# An antibody Fv against a Hint domain protein

The target was a Hedgehog/Intein (Hint) domain-containing protein from Hyphomicrobiales, or possibly one domain of it.

Target sequence: MAQFDPFASYAVSSMAVGQRHFEIVPSDTEDMAIRPRAIFCAEDGTAIIRDEGGIDLPYPMTAGMTLAFRGVRVLATGTTGTFYGLW

Starting Fv, numbered sequentially along each chain: VH: EVQLVESGGGLVQPGGSLRLSCAASGFTFKNNWMNWVRQAPGKGLEWVGEIRTRSTRYTTHYAESVKGRFTISRDDSKNSLYLQMNSLKTEDTAVYYCARVVYSKLLSELLGDDGDPWGQGTTVTVSS VL: DIVMTQTPLSLSVTPGQPASISCKSSQSLLLPLGMIGLNWVLQKPGQSPQRLIYEVTDRDSGVPDRFSGSGSGTDFTLKISRVEAEDVGVYYCMQNKDGLTFGQGTKLEIK

Here is the predicted structure of the unmutated complex.
């Protein structure tokens, strides 16, 4: 039996609940290839996140937390833990 | 009480192999990028390479002088850093240090530790 | 590779007099969060290296306030306001932006 999706015909906005995910590989030199709608913490740590204006901030997170923020880059320097991008 | 203790140094012939160990304590080893640095007799400090953390996929980087011959690894469950040295040359003769490097007060506070420990070193002599 | 160039390579100082060591990097040492990856390391005779200063100006624990770091861009300076006998050794600047790279070292001696 195929899964039914009652929202299959709707366009996905920036405010939509995530439908796809990827593991974030922190980098000091590269933006994320996919700009997420949210960042999920899989293992306790701090994510150093760059915004669209080039400002970097530390985000202490515990496993299970989701940050509803469309970060541009997660930096390697200073980041500990494991994070997923939801999009 | 942050400590780094190197071991495994010794005398080895050119072309030989040697494995160095570094035991870490007093800080959260798994959250820190680690480095090997060496000092040839009467010379300055020379970086050998780094290994990063799980969050950055344990990536390694090496100085050109050792690339392809040396391999850095770590075991976070044992708080241990390793340097496998193969195809040793006489110019590899040095005291080898393991080192953690702290970037700023802010990151030091977030990582929950103080100081920038250097071990006492372990001596490697490559000689016929 | 980021090249670190230190001057002078040797310095002989009368006790109580100031000393100054210059370090120049081949490229910017700017890091995330506005950090600057410039450090000063001292190796006293017969000892392991020890950090003096990190992030250009921040003294490590137990480092006397006669040591001060300054600089910006690619030009950095370590100053010792009054040299004491215990300050003898080799001083290295070190960048930690891309791997670790050391200057050639400055040997400080007492006259």
């Amino acid at each position: 039996m195929a899964q039914f999706d009652p929202f299959a015909s709707y366009a996905v906005s920036s405010m939509a609940v995530g439908q796809r995910h990827f593991e974030i590989v922190p980098s000091d030199t590269e933006d994320m290839a996919i700009r997420p709608r949210a960042i999920f913490c899989a293992e306790d740590g701090t994510a150093i996140i760059r915004d669209e204006g080039g400002i970097d901030l530390p985000y202490p997170m515990t496993a299970g937390m989701t940050l509803a923020f469309r970060g541009v880059r997660v930096l390697a320097t200073g980041t500990t833990g494991t994070f997923y991008g939801l999009w | 009480e942050v400590q780094l203790v190197e071991s495994g140094g010794g005398l080895v012939q050119p072309g030989g192999s040697l494995r160095l160990s570094c035991a870490a304590s007093g800080f959260t080893f798994k959250n820190n990028w680690m480095n090997w640095v060496r000092q040839a007799p009467g010379k300055g400090l020379e970086w050998v390479g780094e290994i990063r953390t799980r969050s950055t996929r344990y990536t390694t980087h090496y100085a050109e002088s050792v690339k392809g011959r040396f391999t850095i690894s770590r075991d976070d469950s044992k708080n241990s850093l390793y340097l496998q040295m193969n195809s040793l040359k006489t110019e590899d003769t040095a005291v080898y240090y393991c080192a953690r490097v702290v970037y700023s007060k802010l990151l030091s506070e977030l990582l929950g530790d103080d100081g920038d420990p250097w071990g006492q070193g372990t001596t490697v002599t490559v000689s016929s | 590779d980021i090249v670190m160039t230190q001057t002078p390579l040797s310095l002989s100082v009368t006790p109580g007099q100031p000393a100054s060591i210059s370090c120049k990097s081949s490229q910017s040492l700017l890091l995330p969060l506005g950090m600057i990856g410039l450090n000063w390391v001292l190796q006293k005779p017969g000892q392991s290296p020890q950090r003096l200063i990190y992030e250009v100006t921040d003294r490590d624990s137990g480092v006397p306030d006669r040591f001060s770091g300054s600089g910006s861009g690619t030009d950095f300076t370590l100053k010792i306001s009054r040299v004491e006998a215990e300050d003898v050794g080799v001083y290295y600047c070190m960048q930690n932006k891309d791997g670790l790279t050391f200057g050639q070292g400055t040997k400080l001696e007492i006259k």

Every structure and binding effect here is a model's prediction, presumably a reasonable guess, and none was measured.

## The VH loops and the target surface around E23 and T80

The first candidate, VH N31->H/R57->L, was about as likely to bind as the starting design, by the model. VH H31, in CDR-H1, kept the asparagine's packing against target T80 and added a hydrogen bond to the backbone of target D44. In CDR-H2, VH L57 still touched target V25 but could not replace the arginine's salt bridge to target E23. Meanwhile VH R54 switched from target E43 to E23, and VH K30 took over E43, so gains and losses may have cancelled. The mutations were not kept.

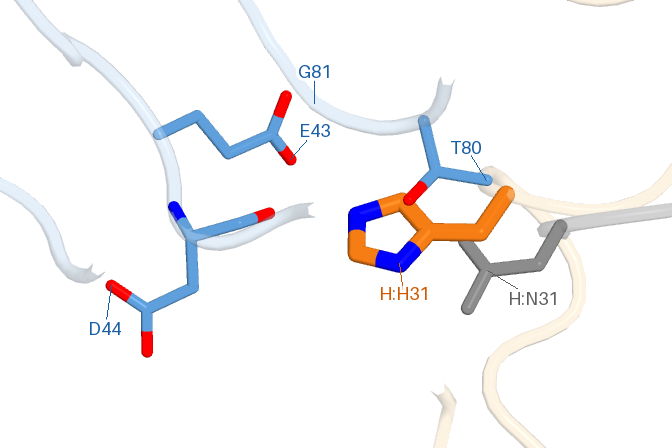
VH N31->H, with the old side chain in gray, the new one in orange, and target E43, D44, T80 and G81 in blue. Here and below, any dashes link polar atoms that lie close in one sampled model; a bond that most other predictions lack is treated as absent in the text.

For VH S55->W, the predicted effect was neutral. This CDR-H2 serine had hydrogen-bonded to the backbone of target T79 and rested against T80, whereas tryptophan lay across target T80 and G81. Trading a polar bond for broader packing apparently came out even, and serine stayed.

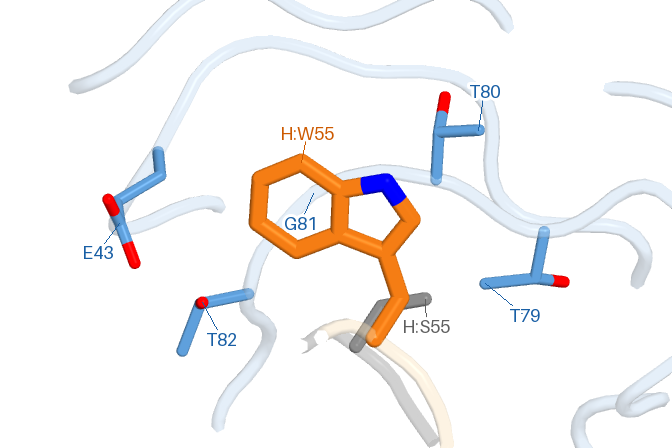
VH S55->W beside target T79, T80, G81 and T82.

VH R57->K performed like the starting design in silico and was set aside. Lysine, also long and positively charged, reproduced both the salt bridge to target E23 and the contact with target V25.

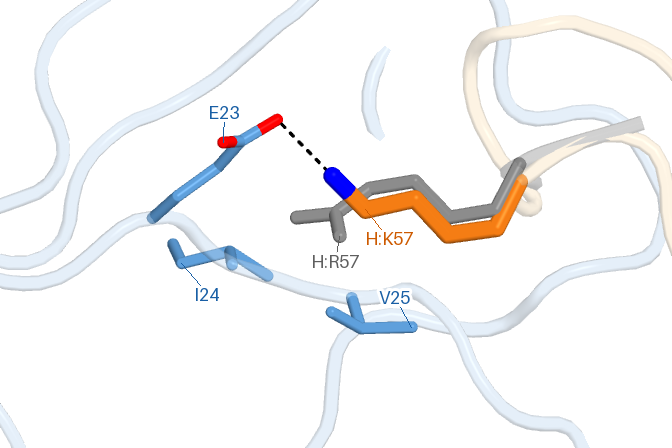
VH R57->K with target E23, I24 and V25.

In CDR-H3, VH L110->Q left the modelled likelihood of binding about the same. The leucine had only grazed target T46 and P58, and glutamine found no lasting partner, so there was probably little to lose. Leucine was retained.

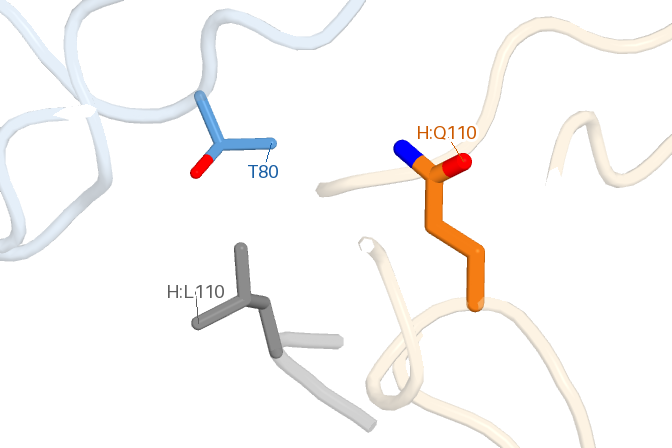
VH L110->Q near target T80, with the old binder laid onto the new pose.

VH K105->A, in the same loop, had no appreciable predicted effect and was dropped. Neither lysine nor alanine made steady contact with the target, which may explain why the charge was dispensable.

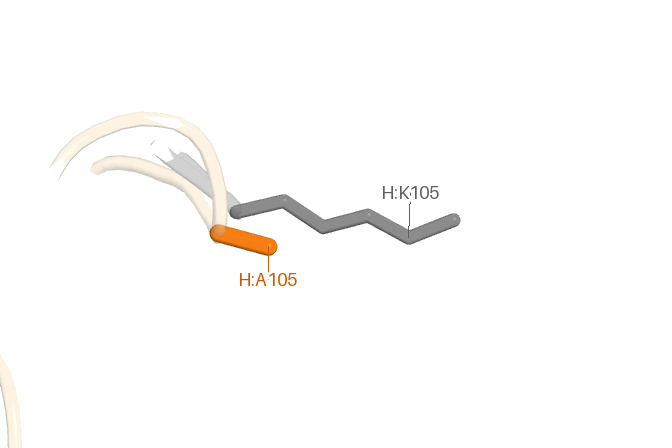
VH K105->A, with no target residue near enough to be drawn.

Tried alone, VH N31->H was on a par with the starting design in silico. Histidine again reached the backbone of target D44, and it packed against target G81 as well as T80. The rearranged salt bridges of VH K30 and R54 also returned, suggesting that histidine had caused them in the first candidate. However, VH T56 lost its contact with target A76, and VH S55 shifted its packing from target T80 to P26. With no net benefit, asparagine stayed.

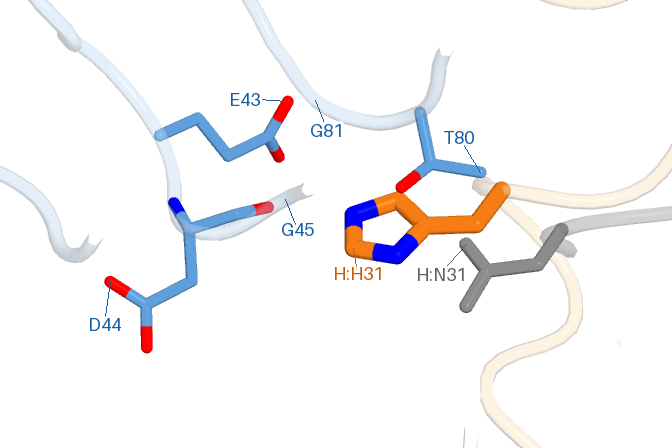
VH N31->H among target E43, D44, G45, T80 and G81.

## CDR-H2 and the CDR1 loops of both chains

The pair VH S55->E/R57->W underperformed the starting design in silico and was discarded. The model could not place this Fv reliably, so what became of the old contacts with target T79, T80, E23 and V25 was unknown. Adding a negative charge and removing a positive one near target E23 and E43 might have been unfavorable, but neither mutation was tested alone.

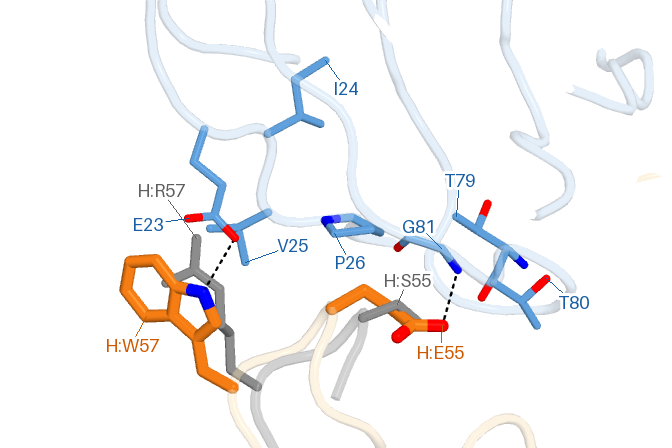
VH S55->E/R57->W with target E23, V25, P26, T79 and T80.

VL L31->T, in CDR-L1, made the Fv far less likely to bind, by the model. The leucine had only brushed target T77, and the threonine variant had no dependable bound position. So slight a contact did not explain so large a loss. Perhaps leucine shaped the loop that held VL P32 against target L75 and T77, and VL L33 against target I48, D56 and L57. The starting Fv remained the best design so far.

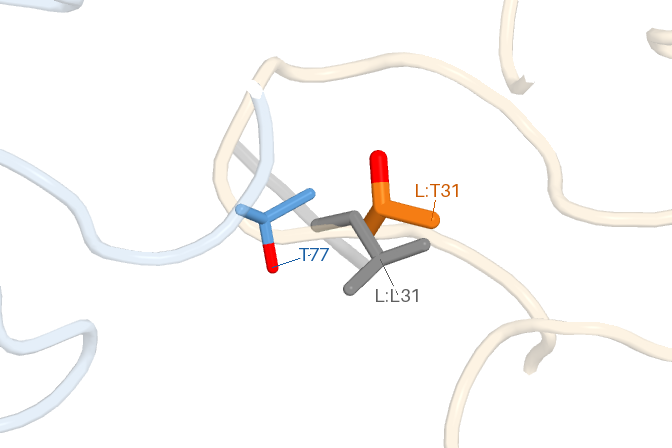
VL L31->T next to target T77.

With VH R57->Y, the predicted effect was neutral. Tyrosine preserved the packing against target E23 and V25, replaced the salt bridge with a hydrogen bond to E23, and made another to the backbone of target I24. These contacts seemed to be worth about as much as the old ones, and the mutation was not adopted.

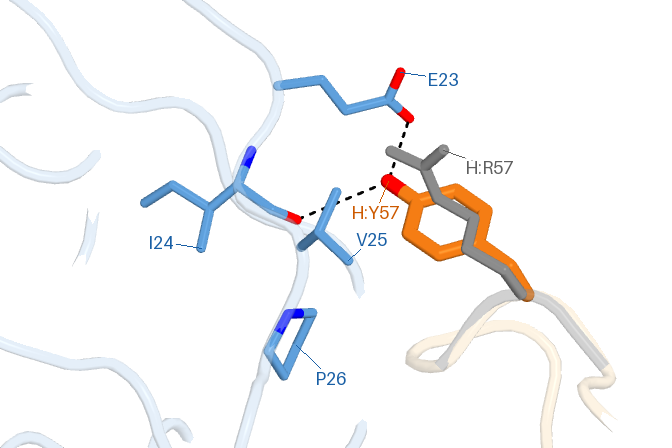
VH R57->Y alongside target E23, I24, V25 and P26.

The candidate VH T56->I/R57->G matched the starting design in silico. Isoleucine sat against target P26 and A76 as threonine had, while glycine gave up all of the arginine's contacts. Elsewhere, VH R54 moved from target E43 to E23, VH L110 met target P60 and VL L33 met target P58, although VH L107 left target G78. These adjustments may have offset the missing side chain. Neither mutation was carried forward.

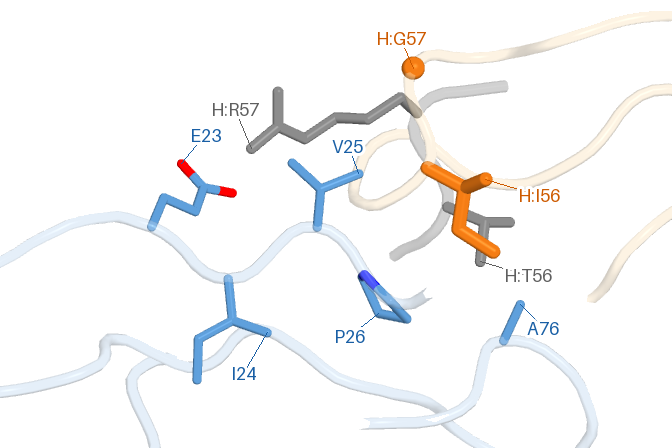
VH T56->I/R57->G with target E23, V25, P26 and A76.

By the model, VH N32->H made binding neither more nor less likely. This CDR-H1 position had no stable target contact with either side chain, and the only shift was in the packing of VH S55, from target T80 to P26. Asparagine was left in place.

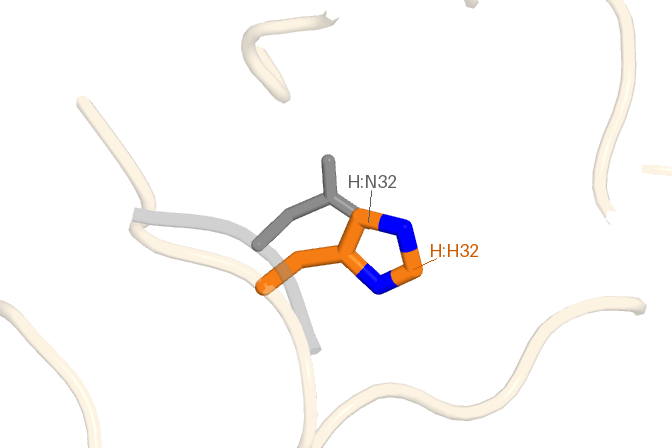
VH N32->H, with no target residue within drawing distance.

VH R57->Q came out level with the starting design in silico and was not kept. Glutamine held on to target V25 but lost target E23, with no replacement elsewhere. The salt bridge from VH R57 therefore seemed to contribute little, as can happen when water competes for both charges.

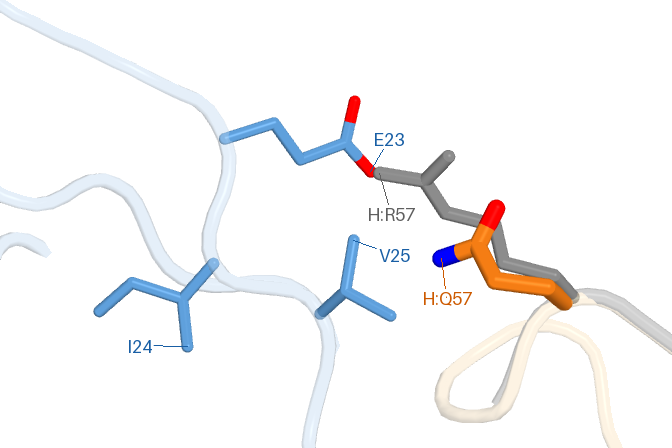
VH R57->Q near target E23, I24 and V25.

VH T53->L/T56->Q, both in CDR-H2, outperformed the starting design in silico. VH T53 had lacked a steady partner, but leucine reached target T80, whose methyl group offers a small nonpolar surface. VH Q56 kept the packing against target P26 and A76, and its longer, amide-tipped side chain added a hydrogen bond to the A76 backbone. VH R54 also gained a salt bridge to target E23 as VH R57 lost its own. Either mutation, or both, could have produced the gain, and this candidate became the best design so far.

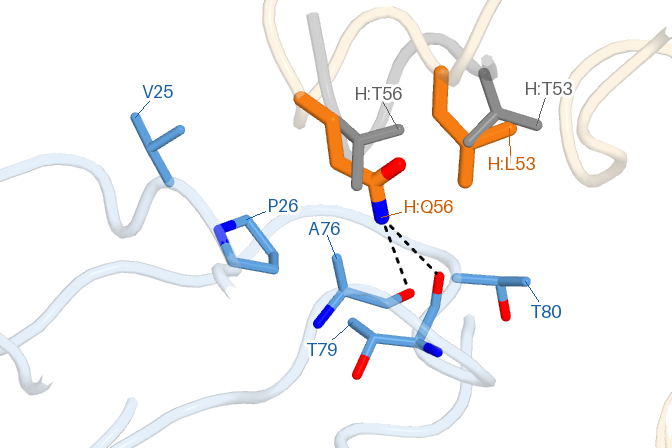
VH T53->L/T56->Q with target V25, P26, A76, T79 and T80.

On that background, the predicted effect of VH S55->F was negative. The serine had by then been hydrogen-bonding to the backbone of target G81, and phenylalanine replaced this with packing against target T80 and G81. VH R54 lost its bonds to target E23 and T82, and VH Q56 no longer packed against target A76. Since tryptophan had been tolerated here earlier, size alone was an unlikely explanation. A ring may instead have been harder to accommodate beside the new VH L53 and Q56. Serine was retained.

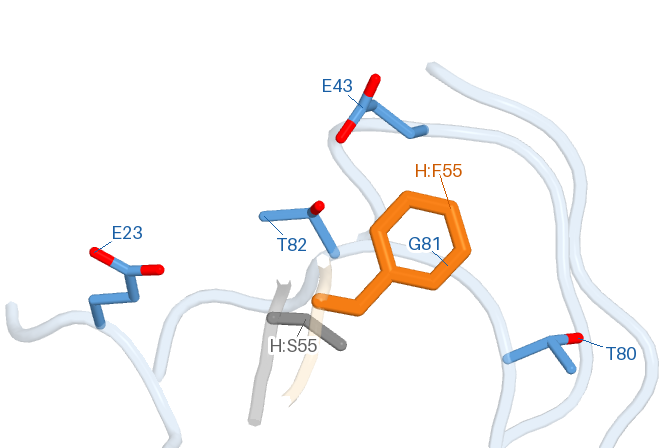
VH S55->F with target E23, E43, T80, G81 and T82.

## CDR-H3 and the target loop from T77 to T80

VH L107->Y was about as likely to bind as the best design so far, by the model. Leucine had been in only marginal contact with target I48 and G78, whereas tyrosine packed against G78 and hydrogen-bonded to its backbone. VH R57 also regained its salt bridge to target E23. The contacts did not explain the lack of benefit, and the mutation was left out.

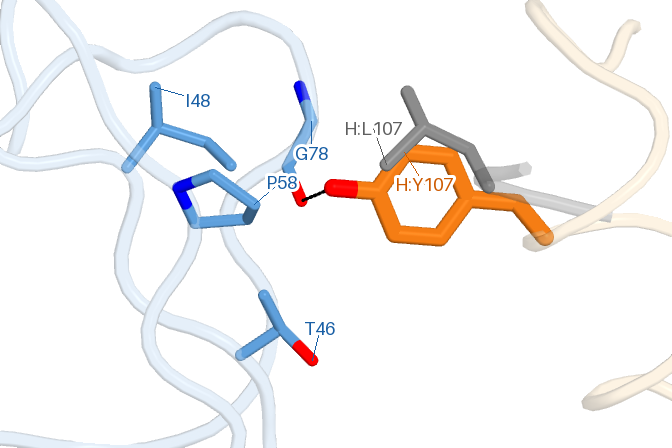
VH L107->Y among target T46, I48, P58 and G78.

For VH Y103->F, the predicted effect was positive. Both rings packed against target T77, so the contacts offered no clear reason. One possibility was that the tyrosine hydroxyl had been partly shielded from water without gaining a partner, a cost that phenylalanine avoids. The mutation joined VH L53 and Q56 in the best design so far.

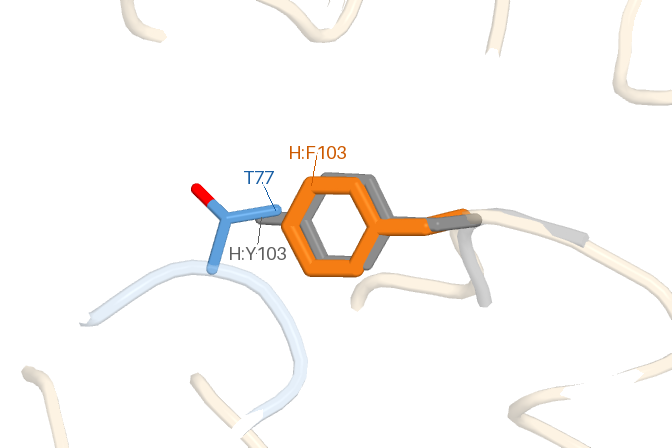
VH Y103->F beside target T77.

VH L111->N made the Fv more likely to bind than the best design so far, by the model, and was kept. Leucine had by this stage been resting against target T80, and asparagine formed a hydrogen bond to it instead. Threonine carries a hydroxyl as well as a methyl group, so a small polar partner plausibly suited this approach to it better.

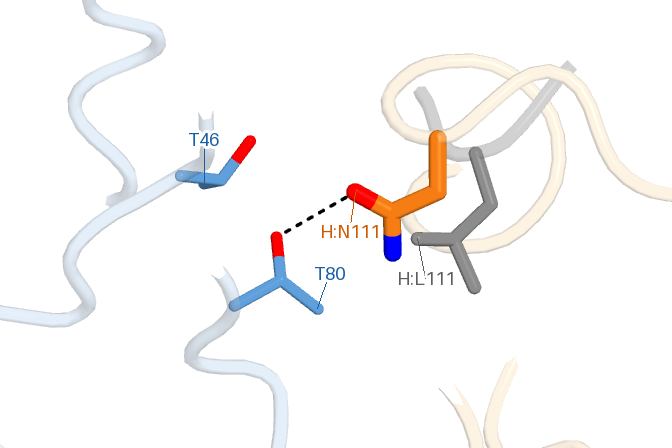
VH L111->N with target T46 and T80.

## The whole interface

The best design overall carried VH T53->L/T56->Q/Y103->F/L111->N, with VL unchanged. It outperformed the starting design by a wide margin in silico, although its predicted interface was only moderately confident.

Final Fv: VH: EVQLVESGGGLVQPGGSLRLSCAASGFTFKNNWMNWVRQAPGKGLEWVGEIRLRSQRYTTHYAESVKGRFTISRDDSKNSLYLQMNSLKTEDTAVYYCARVVFSKLLSELNGDDGDPWGQGTTVTVSS VL: DIVMTQTPLSLSVTPGQPASISCKSSQSLLLPLGMIGLNWVLQKPGQSPQRLIYEVTDRDSGVPDRFSGSGSGTDFTLKISRVEAEDVGVYYCMQNKDGLTFGQGTKLEIK

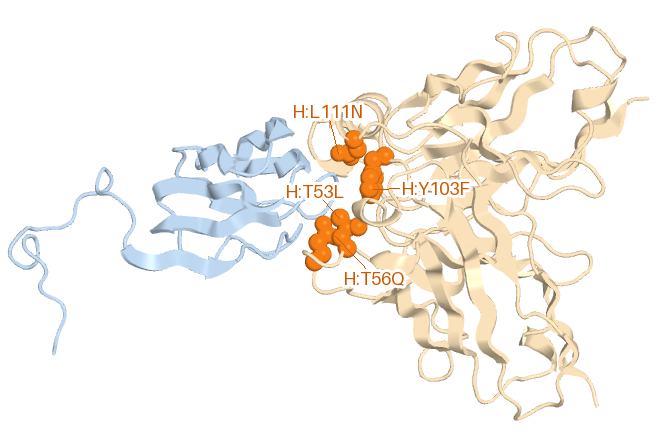
The whole final complex, with the target in pale blue, the Fv in pale orange, and side chains that differ from the start as orange spheres.

The predictions favored a binder that surrounded the target loop from L75 to G81 with nonpolar packing and well-placed hydrogen bonds. The rings of VH W33, VH F103 and VL P32 gathered around target T77, with phenylalanine preferred to tyrosine at VH 103. Target T80 was met by packing from VH N31 and L53 and by a hydrogen bond from the small amide of VH N111. The longer amide of VH Q56 reached the backbone of target A76 and T79, though its benefit was seen only together with VH L53.

Around this core, the positive charge of VH R54 paired with target E23 and E43, and nonpolar VL L33 covered target I48 and D56 to P58. Neither position was varied, so their importance was inferred from contacts alone. VH 57 tolerated very different side chains, and extra hydrogen bonds from VH 31 or 107 brought no predicted gain.

The predictions argued against phenylalanine at VH 55 in the remodelled CDR-H2, where a small serine bonded to the target backbone, and against the pair VH S55->E/R57->W. Most strongly, they favored keeping leucine over threonine at VL 31, even though it hardly met the target.